Side-chain substitutions in a minibinder against a rhamnogalacturonan lyase domain-containing protein

The target was a rhamnogalacturonan lyase domain-containing protein from Dermacoccaceae.

Target sequence, possibly a single domain of the protein: MALAPPHRAPVTLPARASGDLRRIRVTWEQPDLLDVASYRVHGQHVRRSPAARLRPAEHNLMAEVDTPVYAQHDLSPHGERWEYLVVAVDAHGEPCASSEPVEATSTTSVTVTGTPVATVGSFNGRGHELALSPSGFARYQSVFPADVDFTHGRDRPDTAWSYLQPGPDDAWAGRRSHRFRLRFWLDDVPTDDLDLAVWLTDRHPVRAGAAGLTVNGAVIDPLIFADEVEAAPLAAPAVPGRGAGPAYLERPVSRALFRRGENVIEIAKEQGSWIAYDALGVFARRA

Starting binder sequence: MSELEEEFDELFEVEIERAEDVDEYEKLKENARQVAKDHPELKDFADEKIEQLDELIEEAEEER

Predicted starting complex, target first:
Amino acid sequence: MALAPPHRAPVTLPARASGDLRRIRVTWEQPDLLDVASYRVHGQHVRRSPAARLRPAEHNLMAEVDTPVYAQHDLSPHGERWEYLVVAVDAHGEPCASSEPVEATSTTSVTVTGTPVATVGSFNGRGHELALSPSGFARYQSVFPADVDFTHGRDRPDTAWSYLQPGPDDAWAGRRSHRFRLRFWLDDVPTDDLDLAVWLTDRHPVRAGAAGLTVNGAVIDPLIFADEVEAAPLAAPAVPGRGAGPAYLERPVSRALFRRGENVIEIAKEQGSWIAYDALGVFARRA
Amino acid sequence: MSELEEEFDELFEVEIERAEDVDEYEKLKENARQVAKDHPELKDFADEKIEQLDELIEEAEEER
């Protein structure tokens, strides 16, 4: 009589969920000793606790992926709490490992929590309030030969802030650096750090690169637009499109960089290619 | 220089994909005319984009 095959211990996938702005990223470790064909990611929106126990089912399948990463996009700027469970599937279609449920909450945008100090456009996923939008890119050089220099409270977004900011990789914009300035008034030095929000509707698919930031001439960490690697769903076809899609960048800016009176924030595209704006703004924190 | 045509093509394709209605297609046609005005060597390219946009406009108007 042939020997029975060795017993195999159940395999648990170590998984983590991490929330950021309008996104939750789920990562896990690939099993060393299993021949995994794909991963099924199941999820549920957690509105109140306790939530029903998450179990794999067709109705809660979010994605099927072949790498140990999944990202859920387009979450509310108010923040959303989600729970996920990852099931590894072998070449025969059988579950062969499973994570424990993991949860995360996407971060709440400063556009929700803060008080606007100076804004350009509306944070609504569209750049229609901005100059040249939606489709006036060919007129950029004639309308903005000196780029953007926008004064909050005086200038109008639909005439004074171009929806596209080109970079030096853009022949259509003269292959030069392009500098966009936001000027705004403060009655007093801030008592706390301010928050900068830059929301993009789109970016060059490969060379969006980065933009330098200065506040009143002081250089601070740049805005980075390069994509992180994300797994595509196995069951979904690739979405056709030419841009890299939206980006939501928010960061504190030290109160020490601001002054009473006029303040200037400059976004300098000194590398790469175009970005397209939804809106941008400076926000004060609420007590 | 050949990069310029490729760059305009990339931008047109991005904006066509995002366009939501006939008014936006018409603005893209005006944008293509501006390209031909500023870059006479790209007139054939611009004419092709206008033809593409005319077809999209016709399709959108038939759905109304």

All structures and binding outcomes described here were computed, and none was measured.

The first step was E7->Q, in helix 1 of the binder. The glutamate lay against target residues D170, A171 and W172, hydrogen-bonded to the backbone of the latter two and formed a salt bridge with the target's R175. Predicted affinity was essentially unchanged, and the starting design was kept. In a shifted pose, glutamine retained those hydrogen bonds and also reached the backbone of target D169. Relief of repulsion from D170 may have offset the lost salt bridge.

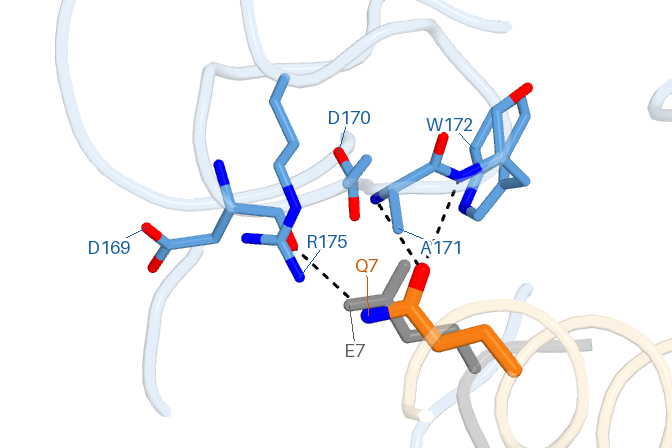
E7->Q, with the old side chain in gray, the new one in orange, and target residues D169, D170, A171, W172 and R175 in blue. In every panel, a dashed line is a polar contact in that particular model; the description keeps to bonds found in a majority of the models.

The substitution E7->N put a shorter amide in place of the same backbone-binding glutamate. This variant was a far poorer predicted binder and could not be placed reliably on the target. Since glutamine was tolerated, the likely problem was reach, asparagine being one methylene shorter.

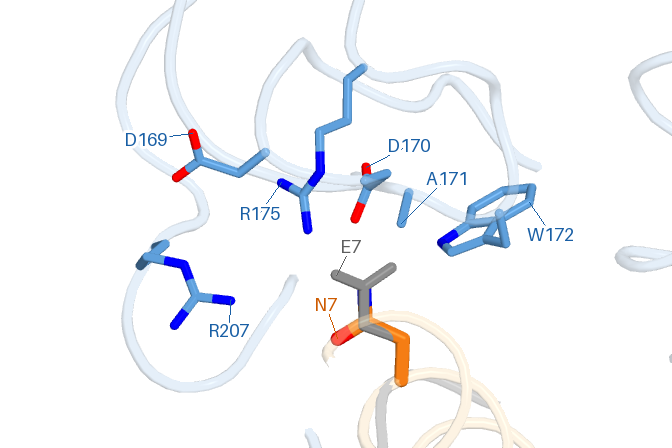
E7->N, laid onto the earlier design's pose, near target residues D169 to W172, R175 and R207.

Further along helix 1, E10->K reversed the charge of a residue that hydrogen-bonded to the target's H204. Predicted affinity was lower. The lysine only grazed target P237 and V239, so it probably offered little in exchange for the lost hydrogen bond.

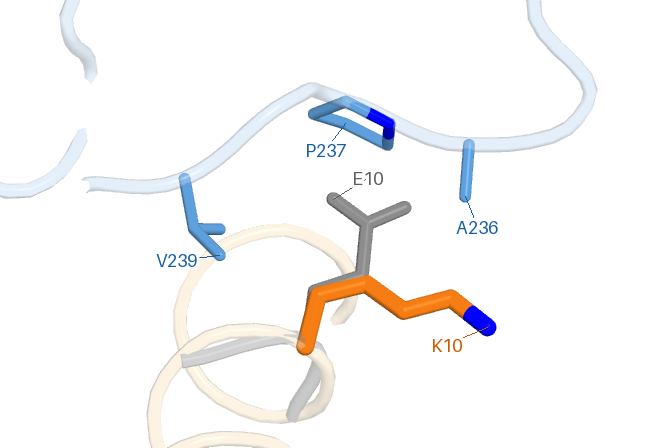
E10->K, with the old binder laid onto the new pose, beside target residues A236, P237 and V239.

The step F8->W enlarged a helix 1 ring that rested against the target's F137 and W172. The modelled interface deteriorated sharply, and no dependable pose emerged. The indole may have been too bulky for the space beside these aromatic residues.

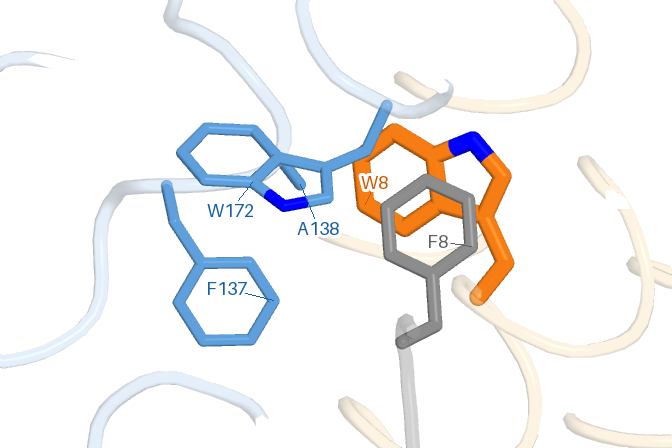
F8->W with target residues F137, A138 and W172.

With E7->R, a positive charge replaced the glutamate lying near target D170 and paired with target R175. Predicted affinity was much lower, and the binder's placement was uncertain. Although arginine could in principle complement D170, it would plausibly repel R175 and be too long to preserve the backbone hydrogen bonds.

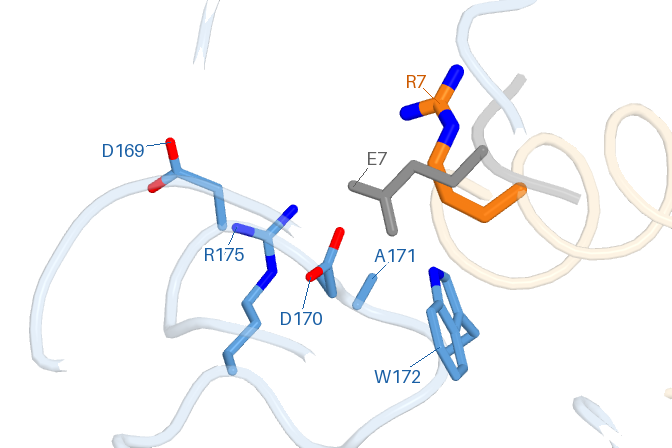
E7->R with target residues D169 to W172 and R175.

The substitution E13->Q neutralized a helix 1 residue that had no consistent contact with the target. It was expected to reduce affinity greatly, and it left the binding mode unresolved. The contacts did not explain this result.

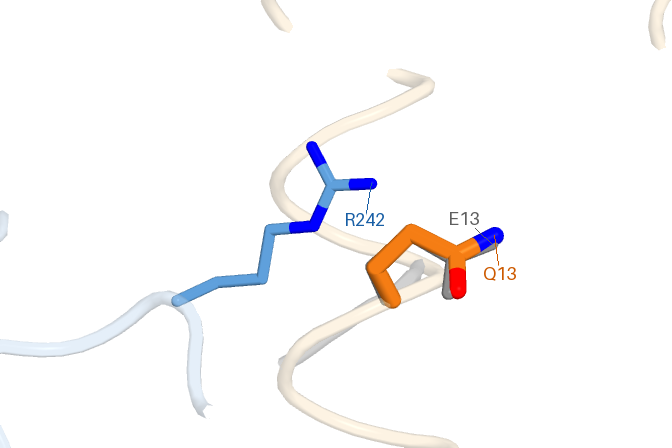
E13->Q, laid onto the earlier design's pose, with target residue R242.

In helix 2, N31->F replaced an asparagine that lay along target residues S135 to A138 and hydrogen-bonded to the backbone at both ends of that stretch. The result was a much poorer predicted binder. No trustworthy pose was available, but a large ring so close to the target backbone might well have held the helix away.

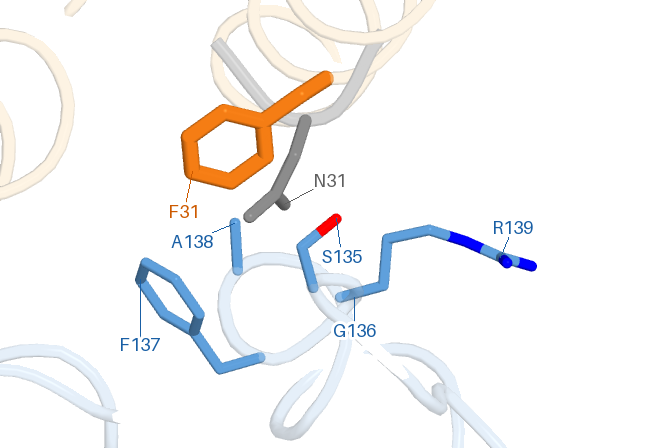
N31->F with target residues S135 to R139.

The step V14->A trimmed a helix 1 valine seated against the target's R242 and W274. The modelled interface deteriorated, leaving the starting sequence as the best design so far. Alanine made only glancing contact with target D202, G241, G243 and W274, which suggested that the branched side chain was needed to fill this space.

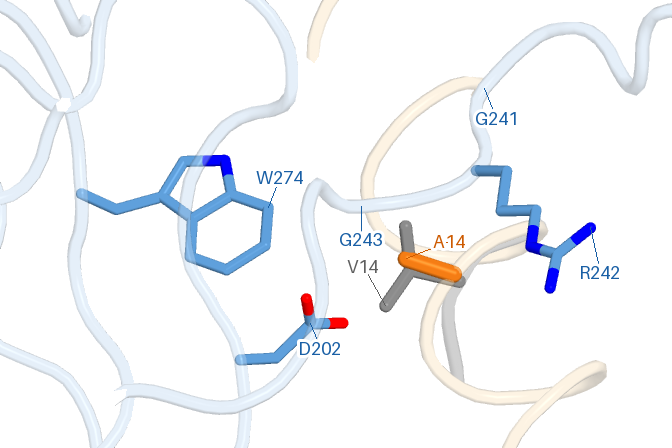
V14->A with target residues D202, G241, R242, G243 and W274.

Near the end of helix 1, E17->R reversed the charge of a glutamate with no persistent target partner. Predicted affinity was much higher, and this variant became the best design so far. The arginine brushed the target loop from V239 to R242, while binder E10 lost its hydrogen bond to target H204. Such light contacts did not account for so large a gain, although the longer side chain may have helped to locate the helix against the loop.

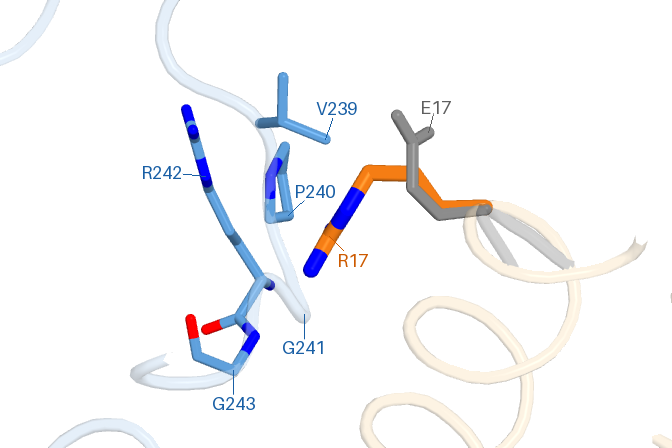
E17->R with target residues V239 to G243.

On the design carrying R17, E7->I placed a branched hydrocarbon where glutamate still hydrogen-bonded to the backbone of target A171 and W172. The modelled interface deteriorated severely. Isoleucine rested on W172, but the pose moved: binder E10 paired with target R242, while binder L11 and F12 lost packing against the target's aromatic rings. Taken together, the variants at position 7 implied a need for a polar tip at the reach of glutamate or glutamine.

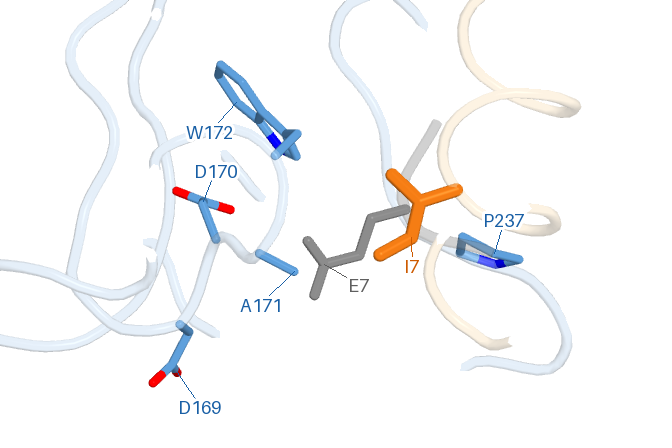
E7->I with target residues D169 to W172 and P237.

The substitution L4->Y changed a leucine early in helix 1 that contacted the target's A171 and W172. Predicted affinity was far lower. Tyrosine kept only the contact with A171, and binder E7, V14 and E15 lost their packing against target D170, W274 and Y163, respectively. The larger, rigid ring seemed to disturb the seating of the helix along its length.

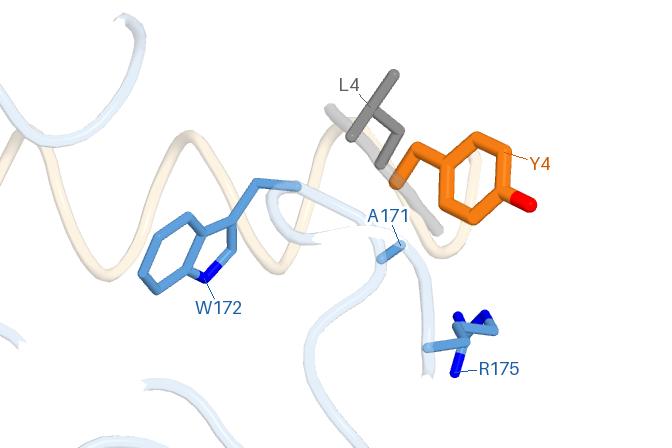
L4->Y with target residues A171, W172 and R175.

In helix 2, V35->F enlarged a residue that only just reached target A138. This change was expected to reduce affinity substantially. The ring did settle against A138, but binder E24 lost contact with target P134, and binder N31 drew away from target G136 and traded its backbone hydrogen bond at target S135 for one to the side chain. The added bulk probably displaced helix 2.

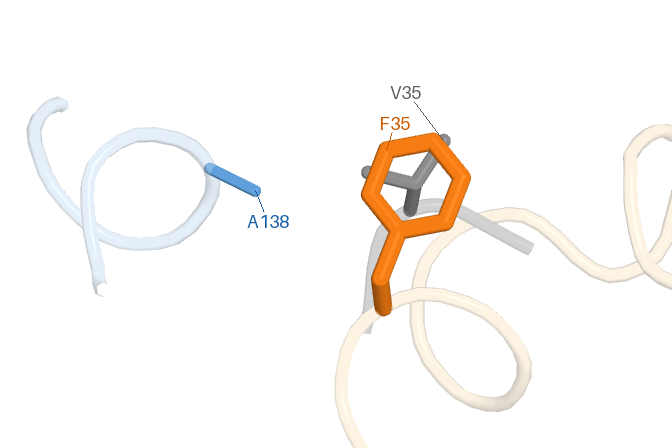
V35->F with target residue A138.

The step E15->H altered a helix 1 glutamate that lay against the target's F137 and Y163 and hydrogen-bonded to the tyrosine. The modelled interface improved, and H15 was carried forward with R17. Histidine preserved the bond to Y163 and contacted target S135 and F137, while binder E10 regained its bond to target H204 and nestled against H204 and P205. An imidazole can both hydrogen-bond and pack as a flat ring, which likely suited these aromatic surroundings better than a carboxylate.

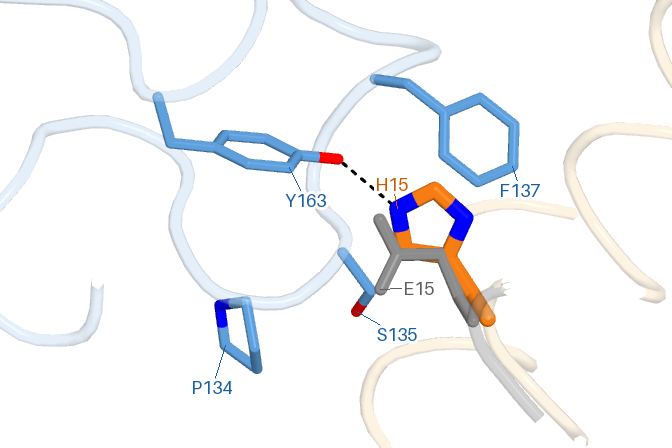
E15->H with target residues P134, S135, F137 and Y163.

The substitution N31->A removed the helix 2 amide that hydrogen-bonded to the backbone of target S135 and A138. The variant was a better predicted binder and became the best design so far. Alanine lightly touched target S135, F137 and A138, and binder H15 acquired a hydrogen bond to the backbone of target P134. Read alongside the phenylalanine result, this suggested that a small residue here let neighbouring side chains fit more closely.

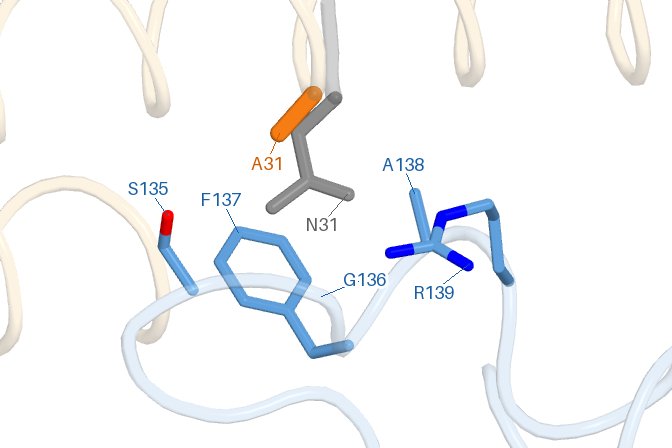
N31->A with target residues S135 to R139.

With F8->G, helix 1 gave up the ring that met the target's F137 and W172. Predicted affinity was much lower. Glycine made no lasting contact, and even the distant salt bridges from binder R18 and E20 to target D202 and R126 disappeared. Lost packing and a more flexible helix may both have contributed. Given the tryptophan result, phenylalanine appeared well matched in size to this site.

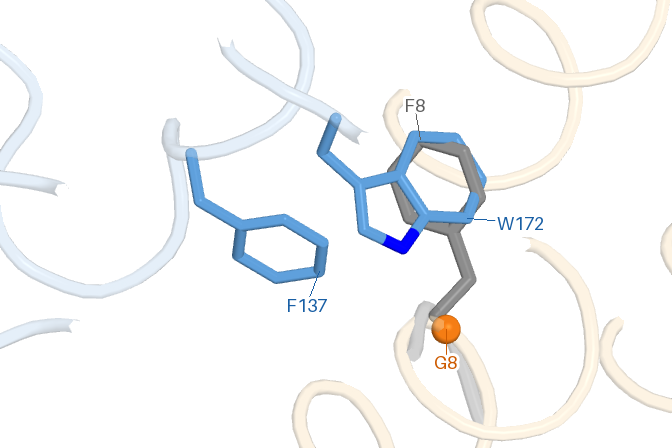
F8->G with target residues F137 and W172.

At the start of helix 1, E3->D shortened an acid that formed a salt bridge with target R175. Predicted affinity stayed about level, and E3 was retained. Aspartate made the same salt bridge, so side-chain length apparently mattered little here.

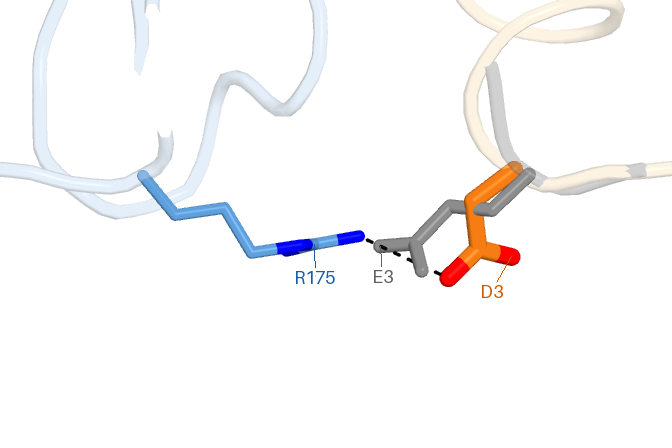
E3->D with target residue R175.

The step H15->Q exchanged the histidine that contacted target S135 and F137 and hydrogen-bonded to target Y163 and the P134 backbone. The modelled interface deteriorated markedly. Glutamine kept only the contact with F137, and binder L28 lost its own contact with that ring. As with glutamate, a flexible polar chain seemed unable to reproduce the geometry of the imidazole.

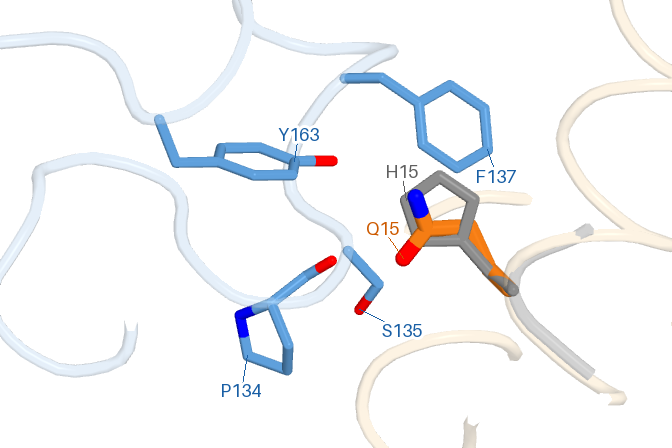
H15->Q with target residues P134, S135, F137 and Y163.

The best design overall combined E17->R, E15->H and N31->A. It was a far better predicted binder than the starting design, with a confidently modelled interface.

Final binder sequence: MSELEEEFDELFEVHIRRAEDVDEYEKLKEAARQVAKDHPELKDFADEKIEQLDELIEEAEEER

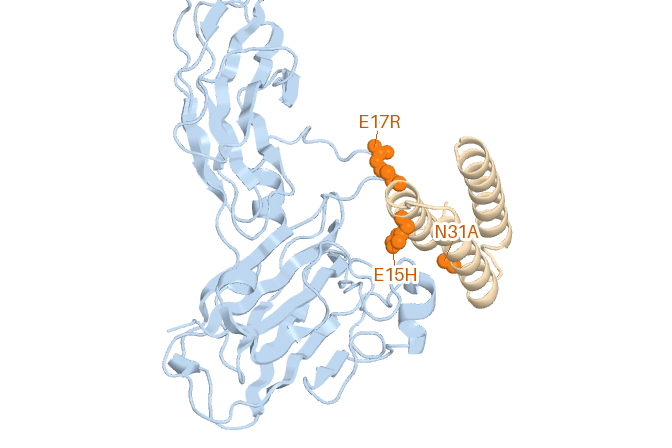
The whole final complex, with the target in pale blue, the binder in pale orange and the side chains that differ from the start as orange spheres.

For this target, the predictions favored a helix whose hydrophobic face, here binder L4, F8, L11, F12 and V14, covered the target's F137, W172 and W274. Size mattered on that face, with leucine preferred at position 4, phenylalanine at 8 and valine at 14. Around it, they favored glutamate or glutamine at binder position 7 to reach the target backbone, glutamate at 10 facing target H204, histidine at 15 facing target Y163 and P134, and arginine at 17, even though it lay close to the target's like-charged R242. Either acid served at position 3. Binder R18 and E20 supplied further salt bridges, although neither was varied.

Helix 2 met target residues P134 to R139 through binder K27, L28 and Q34, and fared best in the predictions with a small alanine at position 31. The changes to avoid were aromatic bulk at binder positions 4, 31 and 35, a larger ring at 8, truncation at 8 or 14, a shorter or nonpolar residue at 7, positive charge at 7 or 10, glutamine at 15 and, for reasons the contacts did not reveal, glutamine at 13.